Engineer: A histidine sits on a helix of the target, one turn from an arginine. The target is a DUF1018 domain-containing protein from Methylococcaceae, and the binder is a 71-residue minibinder.

Target sequence: MSKKRFVQAVVIRSLPELPKLSAAINYAEGLWDGLTQHGYGADKGMPNENKDWYQALTSRQKKWFTGFWNAFNYKNNRNGAAMRWAQLGDLTPEEYKVIIEAAKKEAVKQLPSGQARKMAQGWLHEKRYQDYQPSKQTKVVEKTHVLMRLNNELKAIKKLYESSKSDALLKQIEKLEQAIRDARV

Starting binder: SKEKAKKQLKIIEEILLEFLKITNEFEDEIIKNSNDKKITLELLSEMNDFKQDFLEDLFDYVEIIKEKEKQ

This is the structural model for those sequences.
């Protein structure tokens, strides 16, 4: 089924409830874009890259995209970046903060000599902002390091306690044993 | 003397606790500010090696203190 035929069908069915033709077309195109992003519709499933995607953003999306565009600070292929921004859909403020903080870190990242920066379009498409968030695998690595550190500290403090018998070291032993139990959860 | 040994061990205790505090803060900064998992693991490995060297020296000194206490 082509985009044109889908839009025509939705417009015809929507006109009684949407009194303006332009509103019915925007509604139908929004449905098409959403369905194709989820794998329904045309065989290619590609958004229209000739469209002015920045102008198609809502006011809130434009404001937040502009913040991202400036924070990312590698101004190449704005229309492609705006297209990928639209594909994120409605972001919560928390989701937006994640992307902005990742963009700021990407902008100051040191690259090997001769390596070009990744463009915003590809960076958004590949969800590279998630690289700056603890993943499940990253969280396992961080948890493993913290457990190793706590166990090594406990070993060292227990060894010194054998010689000193300090009440301060005993309290520290109890604190570390509790921290190890808590970190295993 | 036993009193001298207790005083020296108290100093060693203070050094150990301060060392752990400083190294933990530095490791937490490495993890917090990391953009690259491989670089993070390399820096934490270097920190672990440094900490092991420090602890070996510290406990060699504890053994010296304990040996002098027997005198």
């Amino acid at each position: 089924m082509s985009k044109k035929r889908f839009v025509q069908a939705v417009v015809i069915r929507s006109l009684p409830e949407l009194p303006k033709l332009s509103a019915a077309i925007n509604y139908a195109e929004g449905l098409w874009d959403g369905l194709t992003q989820h794998g329904y519709g045309a065989d290619k499933g590609m958004p229209n890259e000739n469209k002015d995607w920045y102008q198609a953003l809502t006011s809130r999306q434009k404001k937040w995209f502009t913040g991202f565009w400036n924070a990312f600070n590698y101004k190449n292929n704005r229309n492609g970046a705006a297209m990928r921004w639209a594909q994120l859909g409605d972001l919560t403020p928390e989701e937006y903060k994640v992307i902005i903080e990742a963009a700021k870190k990407e902008a100051v990242k040191q690259l090997p000599s001769g390596q070009a920066r990744k463009m915003a379009q590809g960076w958004l498409h590949e969800k590279r902002y998630q690289d700056y968030q603890p993943s499940k695998q990253t969280k396992v690595v961080e948890k493993t390091h913290v457990l190793m550190r706590l166990n090594n500290e406990l070993k060292a403090i227990k060894k010194l306690y054998e010689s000193s018998k300090s009440d301060a070291l005993l309290k520290q032993i109890e604190k570390l044993e509790q921290a190890i139990r808590d970190a295993r959860v | 003397s036993k009193e001298k040994a207790k005083k020296q061990l108290k100093i060693i205790e203070e050094i150990l606790l301060e060392f752990l505090k400083i190294t933990n803060e530095f490791e937490d900064e490495i993890i917090k500010n990391s953009n690259d998992k491989k670089i993070t693991l390399e820096l934490l490995s270097e920190m672990n090696d440094f900490k092991q060297d420090f602890l070996e020296d510290l406990f060699d000194y504890v053994e010296i203190i304990k040996e002098k206490e027997k005198q």

Analyst: Those are the target's His145 and Arg149, and the binder lays two helices along that stretch. All structures and binding outcomes here are computed, with no experiment behind them.

Engineer: What does methionine in place of Leu44, on the binder's second helix, do?

Analyst: Predicted affinity falls sharply. Leucine rests against the target's His145, while the methionine candidate has no reliable docking. The ring may need a compact partner.

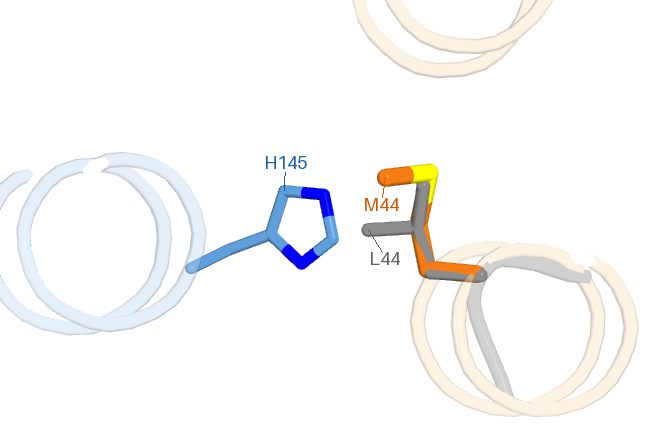
Methionine replacing Leu44 near His145, with the old side chain gray, the new one orange and target residues blue. In every panel, a dashed line is a polar contact in that particular model; the text counts only contacts that most of the models share.

Engineer: Lysine in place of Glu13 and alanine in place of Glu27, both on the first helix?

Analyst: That is a far poorer predicted binder, with no dependable placement. Glu13 hydrogen-bonds to the target's Ser166 and touches Leu169; Glu27 hydrogen-bonds to His145 and forms a salt bridge with Arg149. Either loss could be responsible.

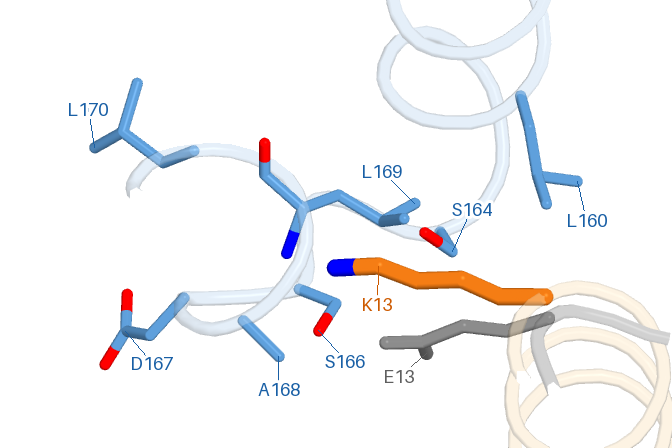
Lysine replacing Glu13, with target residues including Ser166 and Leu169.

Engineer: And tyrosine in place of Glu13, alone?

Analyst: It is predicted to be very damaging, again leaving the docking uncertain. A bulky ring probably cannot reproduce glutamate's hydrogen bond to the target's Ser166.

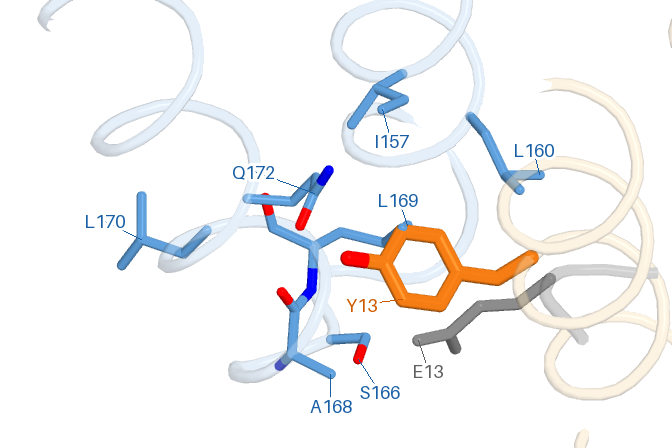
Tyrosine replacing Glu13 near the target's Ser166 and Leu169.

Engineer: What about alanine in place of Lys37, on the second helix?

Analyst: Predicted affinity rises, making this the current lead. Lysine lies against the target's Val141; alanine meets Gln137 instead as the binder shifts. A small, uncharged side chain may let this end settle better.

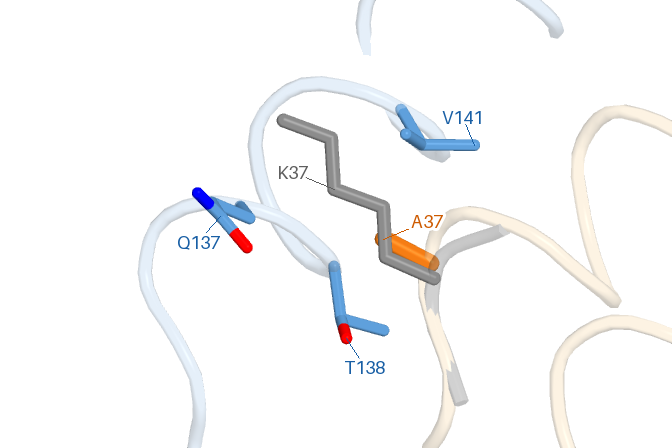
Alanine replacing Lys37 beside the target's Gln137, Thr138 and Val141.

Engineer: Methionine in place of Phe59, further along that helix?

Analyst: Predicted affinity is much lower. Phenylalanine covers the target's Ala156, Lys159 and Leu160, and methionine yields no trustworthy arrangement. That patch seems to need a broad, rigid ring.

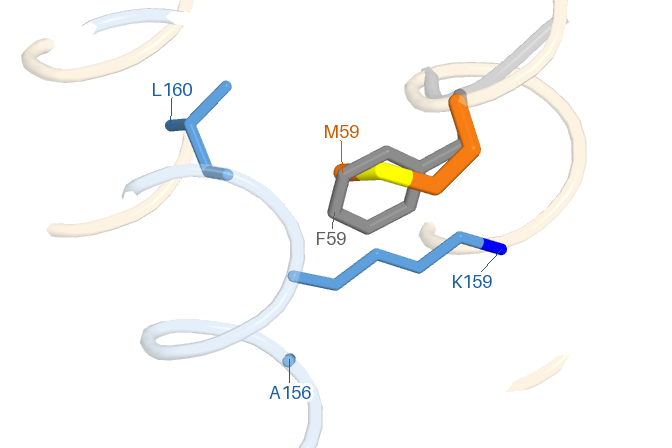
Methionine replacing Phe59 by the target's Ala156, Lys159 and Leu160.

Engineer: How does lysine in place of Asn24, on the first helix, fare?

Analyst: It is a poorer predicted binder. Lysine still leans on the target's Arg149, but loses asparagine's hydrogen bonds to Glu153 and, via backbone, to Arg149. It also brings like charges together. The shifted binder gains contacts with Ile157, Leu169 and His145, apparently too little to compensate.

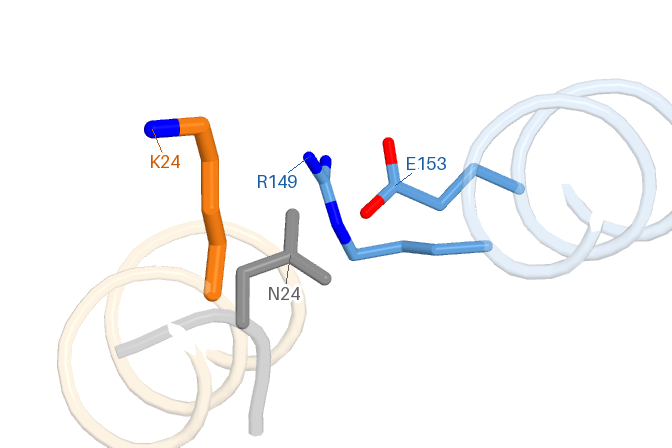
Lysine replacing Asn24 near the target's Arg149 and Glu153.

Engineer: Tyrosine in place of Asp28, with asparagine in place of the loop's Ser34?

Analyst: The pair is predicted to be severely damaging, and no convincing complex emerges. Asp28 forms a salt bridge with the target's Arg149, whereas Ser34 only grazes Thr138. I suspect the lost charge, though neither substitution is isolated.

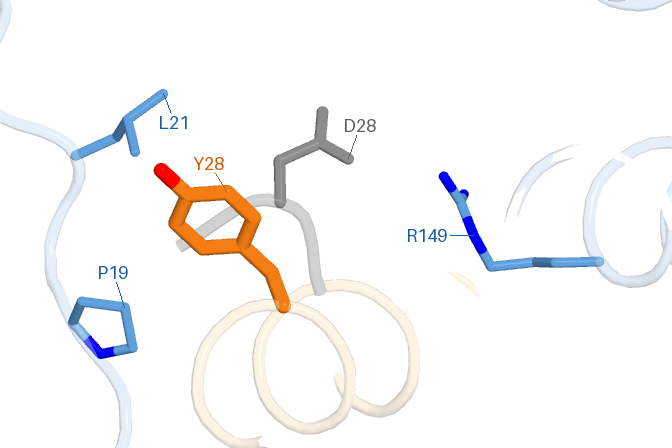
Tyrosine replacing Asp28, with the target's Pro19, Leu21 and Arg149.

Engineer: Methionine in place of Ile31, late in the first helix?

Analyst: Predicted affinity is higher, so it joins Ala37 in the current lead. Isoleucine touches the target's Glu142; methionine also reaches His145 and Val146, plausibly thanks to its length. As the binder shifts, Asn24 gains a hydrogen bond to Arg149, and Ala37 a backbone one to Thr138.

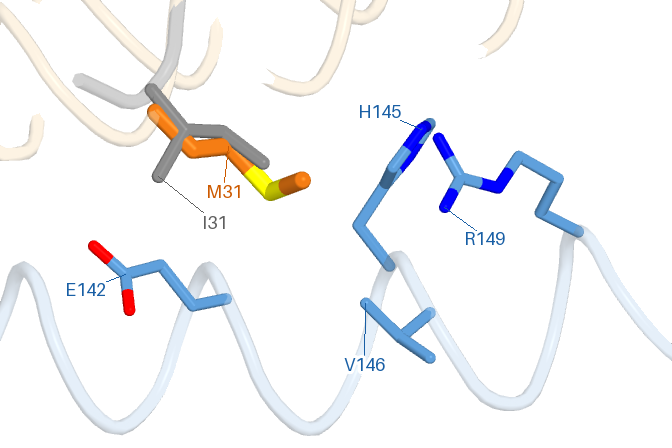
Methionine replacing Ile31 among the target's Glu142, His145, Val146 and Arg149.

Engineer: Arginine in place of Asn24, plus methionine in place of Thr40 on the second helix?

Analyst: This is a better predicted binder, and both enter the current lead. Arginine turns asparagine's hydrogen bond with the target's Glu153 into a salt bridge, which lysine does not manage. It also has packing and a backbone hydrogen bond with Arg149, despite the like charge. Met40 sits against Thr138 and Val141, which threonine only skims. The binder moves, pressing Glu27 onto His145 and breaking Ala37's bond to Thr138. Neither substitution can be credited alone.

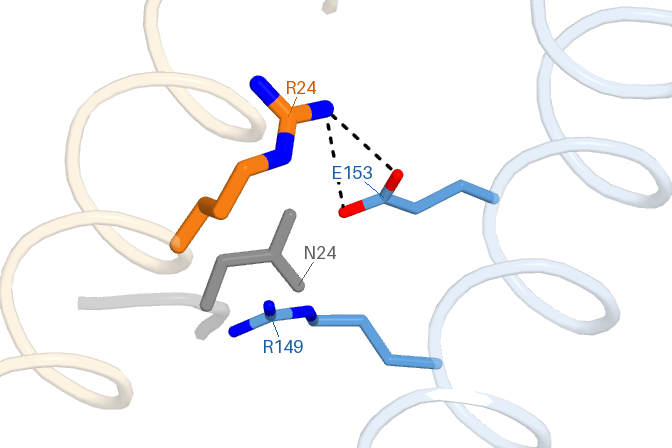
Arginine replacing Asn24 near the target's Arg149 and Glu153.

Engineer: Glycine in place of Asp53, midway along the second helix?

Analyst: It is predicted to be tolerated, without gain, so the current lead stands. The binder shifts, but neither residue keeps a lasting hold on the target.

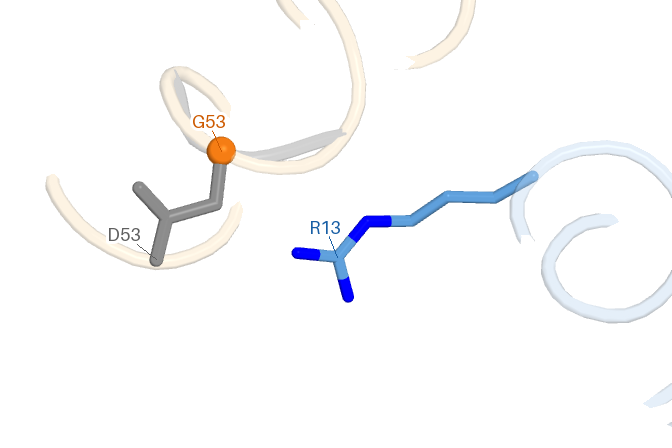
Glycine replacing Asp53, with the target's Arg13.

Engineer: What happens with isoleucine in place of Leu44?

Analyst: Predicted affinity falls steeply. Both residues touch the target's His145, and Met40 gains contact with Glu142, but Glu27 stops packing against the histidine. That hardly explains so large a drop. Given the methionine result here, leucine's exact shape may matter.

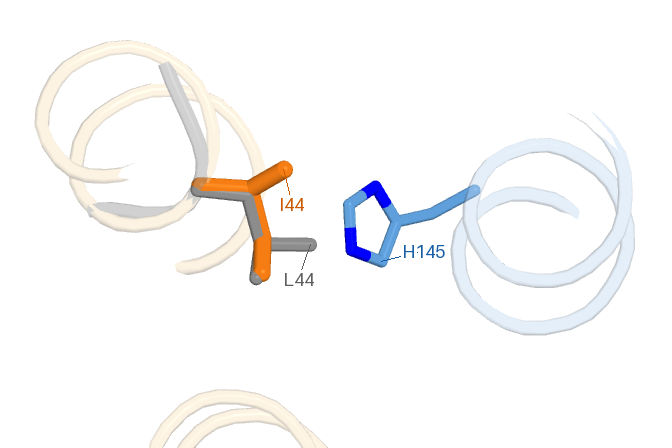
Isoleucine replacing Leu44 against the target's His145.

Engineer: Aspartate in place of Asn48, a turn further on?

Analyst: Predicted affinity is about level, and asparagine stays. Although the binder shifts, either residue just brushes the target's His145 and Met148, perhaps too lightly for charge to matter.

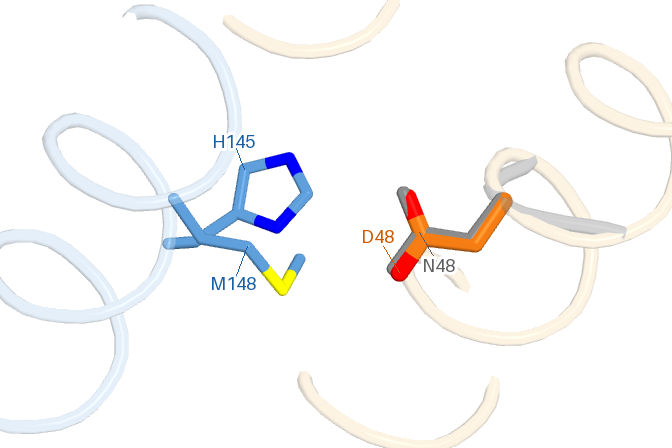
Aspartate replacing Asn48 near the target's His145 and Met148.

Engineer: Aspartate in place of Glu46, on the same helix?

Analyst: The substitution is predicted to be tolerated but no advantage, so it is not kept. The charge is the same, and neither side chain steadily touches the target.

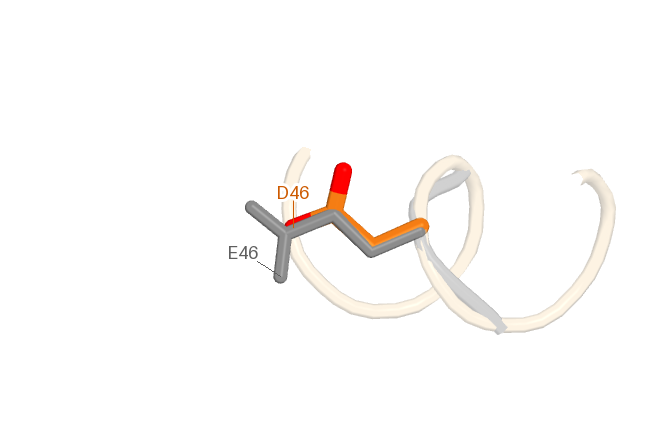
Aspartate replacing Glu46, with no target residue close enough to draw.

Engineer: Glutamate in place of Leu9 and valine in place of Lys66, near the binder's two ends?

Analyst: Predicted affinity is far lower, with no credible docking. Leu9 nestles against the target's Ser163 and Ser164, while Lys66 scarcely reaches Ser163. Putting a charge at a packed position is the likelier cause, but the valine could contribute.

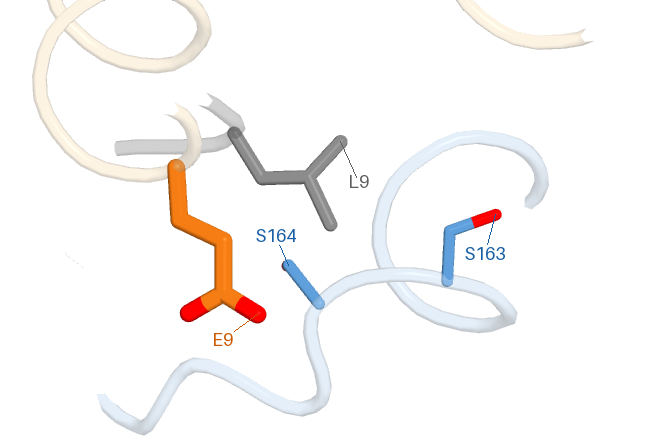
Glutamate replacing Leu9 by the target's Ser163 and Ser164.

Engineer: Aspartate in place of Asn35, in the loop?

Analyst: Predicted affinity is essentially unchanged, and the current lead holds. Asparagine faintly touches the target's Asp131, Tyr132, Gln133, Ser135 and Thr138. After a shift, aspartate grazes Pro134 and Thr138. Such glancing contacts probably contribute little.

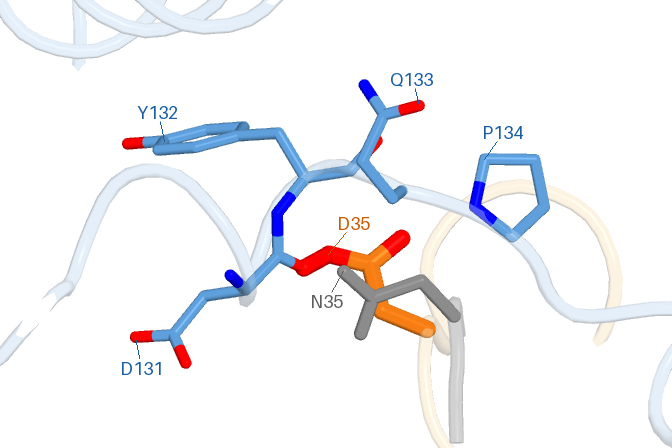
Aspartate replacing Asn35 near the target's Asp131, Tyr132, Gln133 and Pro134.

Engineer: Which design comes out best overall?

Analyst: The one carrying Arg24, Met31, Ala37 and Met40. It is a far better predicted binder than the start, with a confidently modelled interface.

Final binder: SKEKAKKQLKIIEEILLEFLKITREFEDEIMKNSNDAKIMLELLSEMNDFKQDFLEDLFDYVEIIKEKEKQ

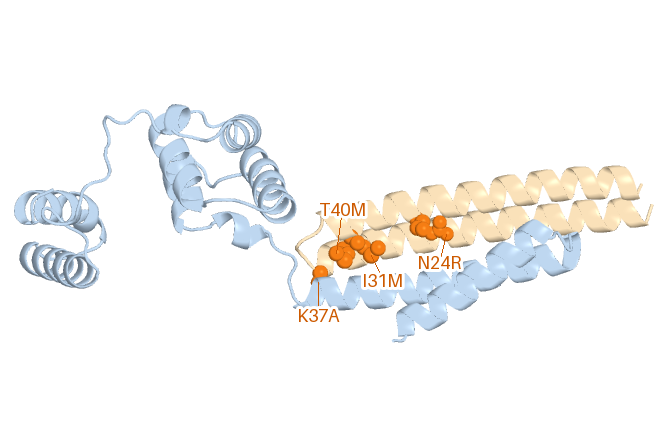
The final complex, target pale blue and binder pale orange, with side chains that differ from the start as orange spheres.

Engineer: So what does this target want from a binder?

Analyst: The predictions favor nonpolar packing along its helices. The binder's Leu9, Ile12, Leu16, Leu17, Leu20, Leu55 and Phe59 cover the stretch from the target's Glu153 to Gln172, while Leu44 and Met31 meet His145. Small Ala37 suits the end near Gln137.

They also favor matched polar partners: the binder's Glu27 and Asp28 for the target's Arg149, and Glu13 for Ser166. Arg24, facing Glu153, and Met40, on Thr138 and Val141, are supported only as a pair.

They argue against methionine or isoleucine at binder position 44, methionine at 59, tyrosine at 13 and lysine at 24. Losing the acids at 27 or 28, or adding charge at 9, looks risky, though the evidence comes from paired substitutions. The changes tried at 35, 46, 48 and 53 make little predicted difference.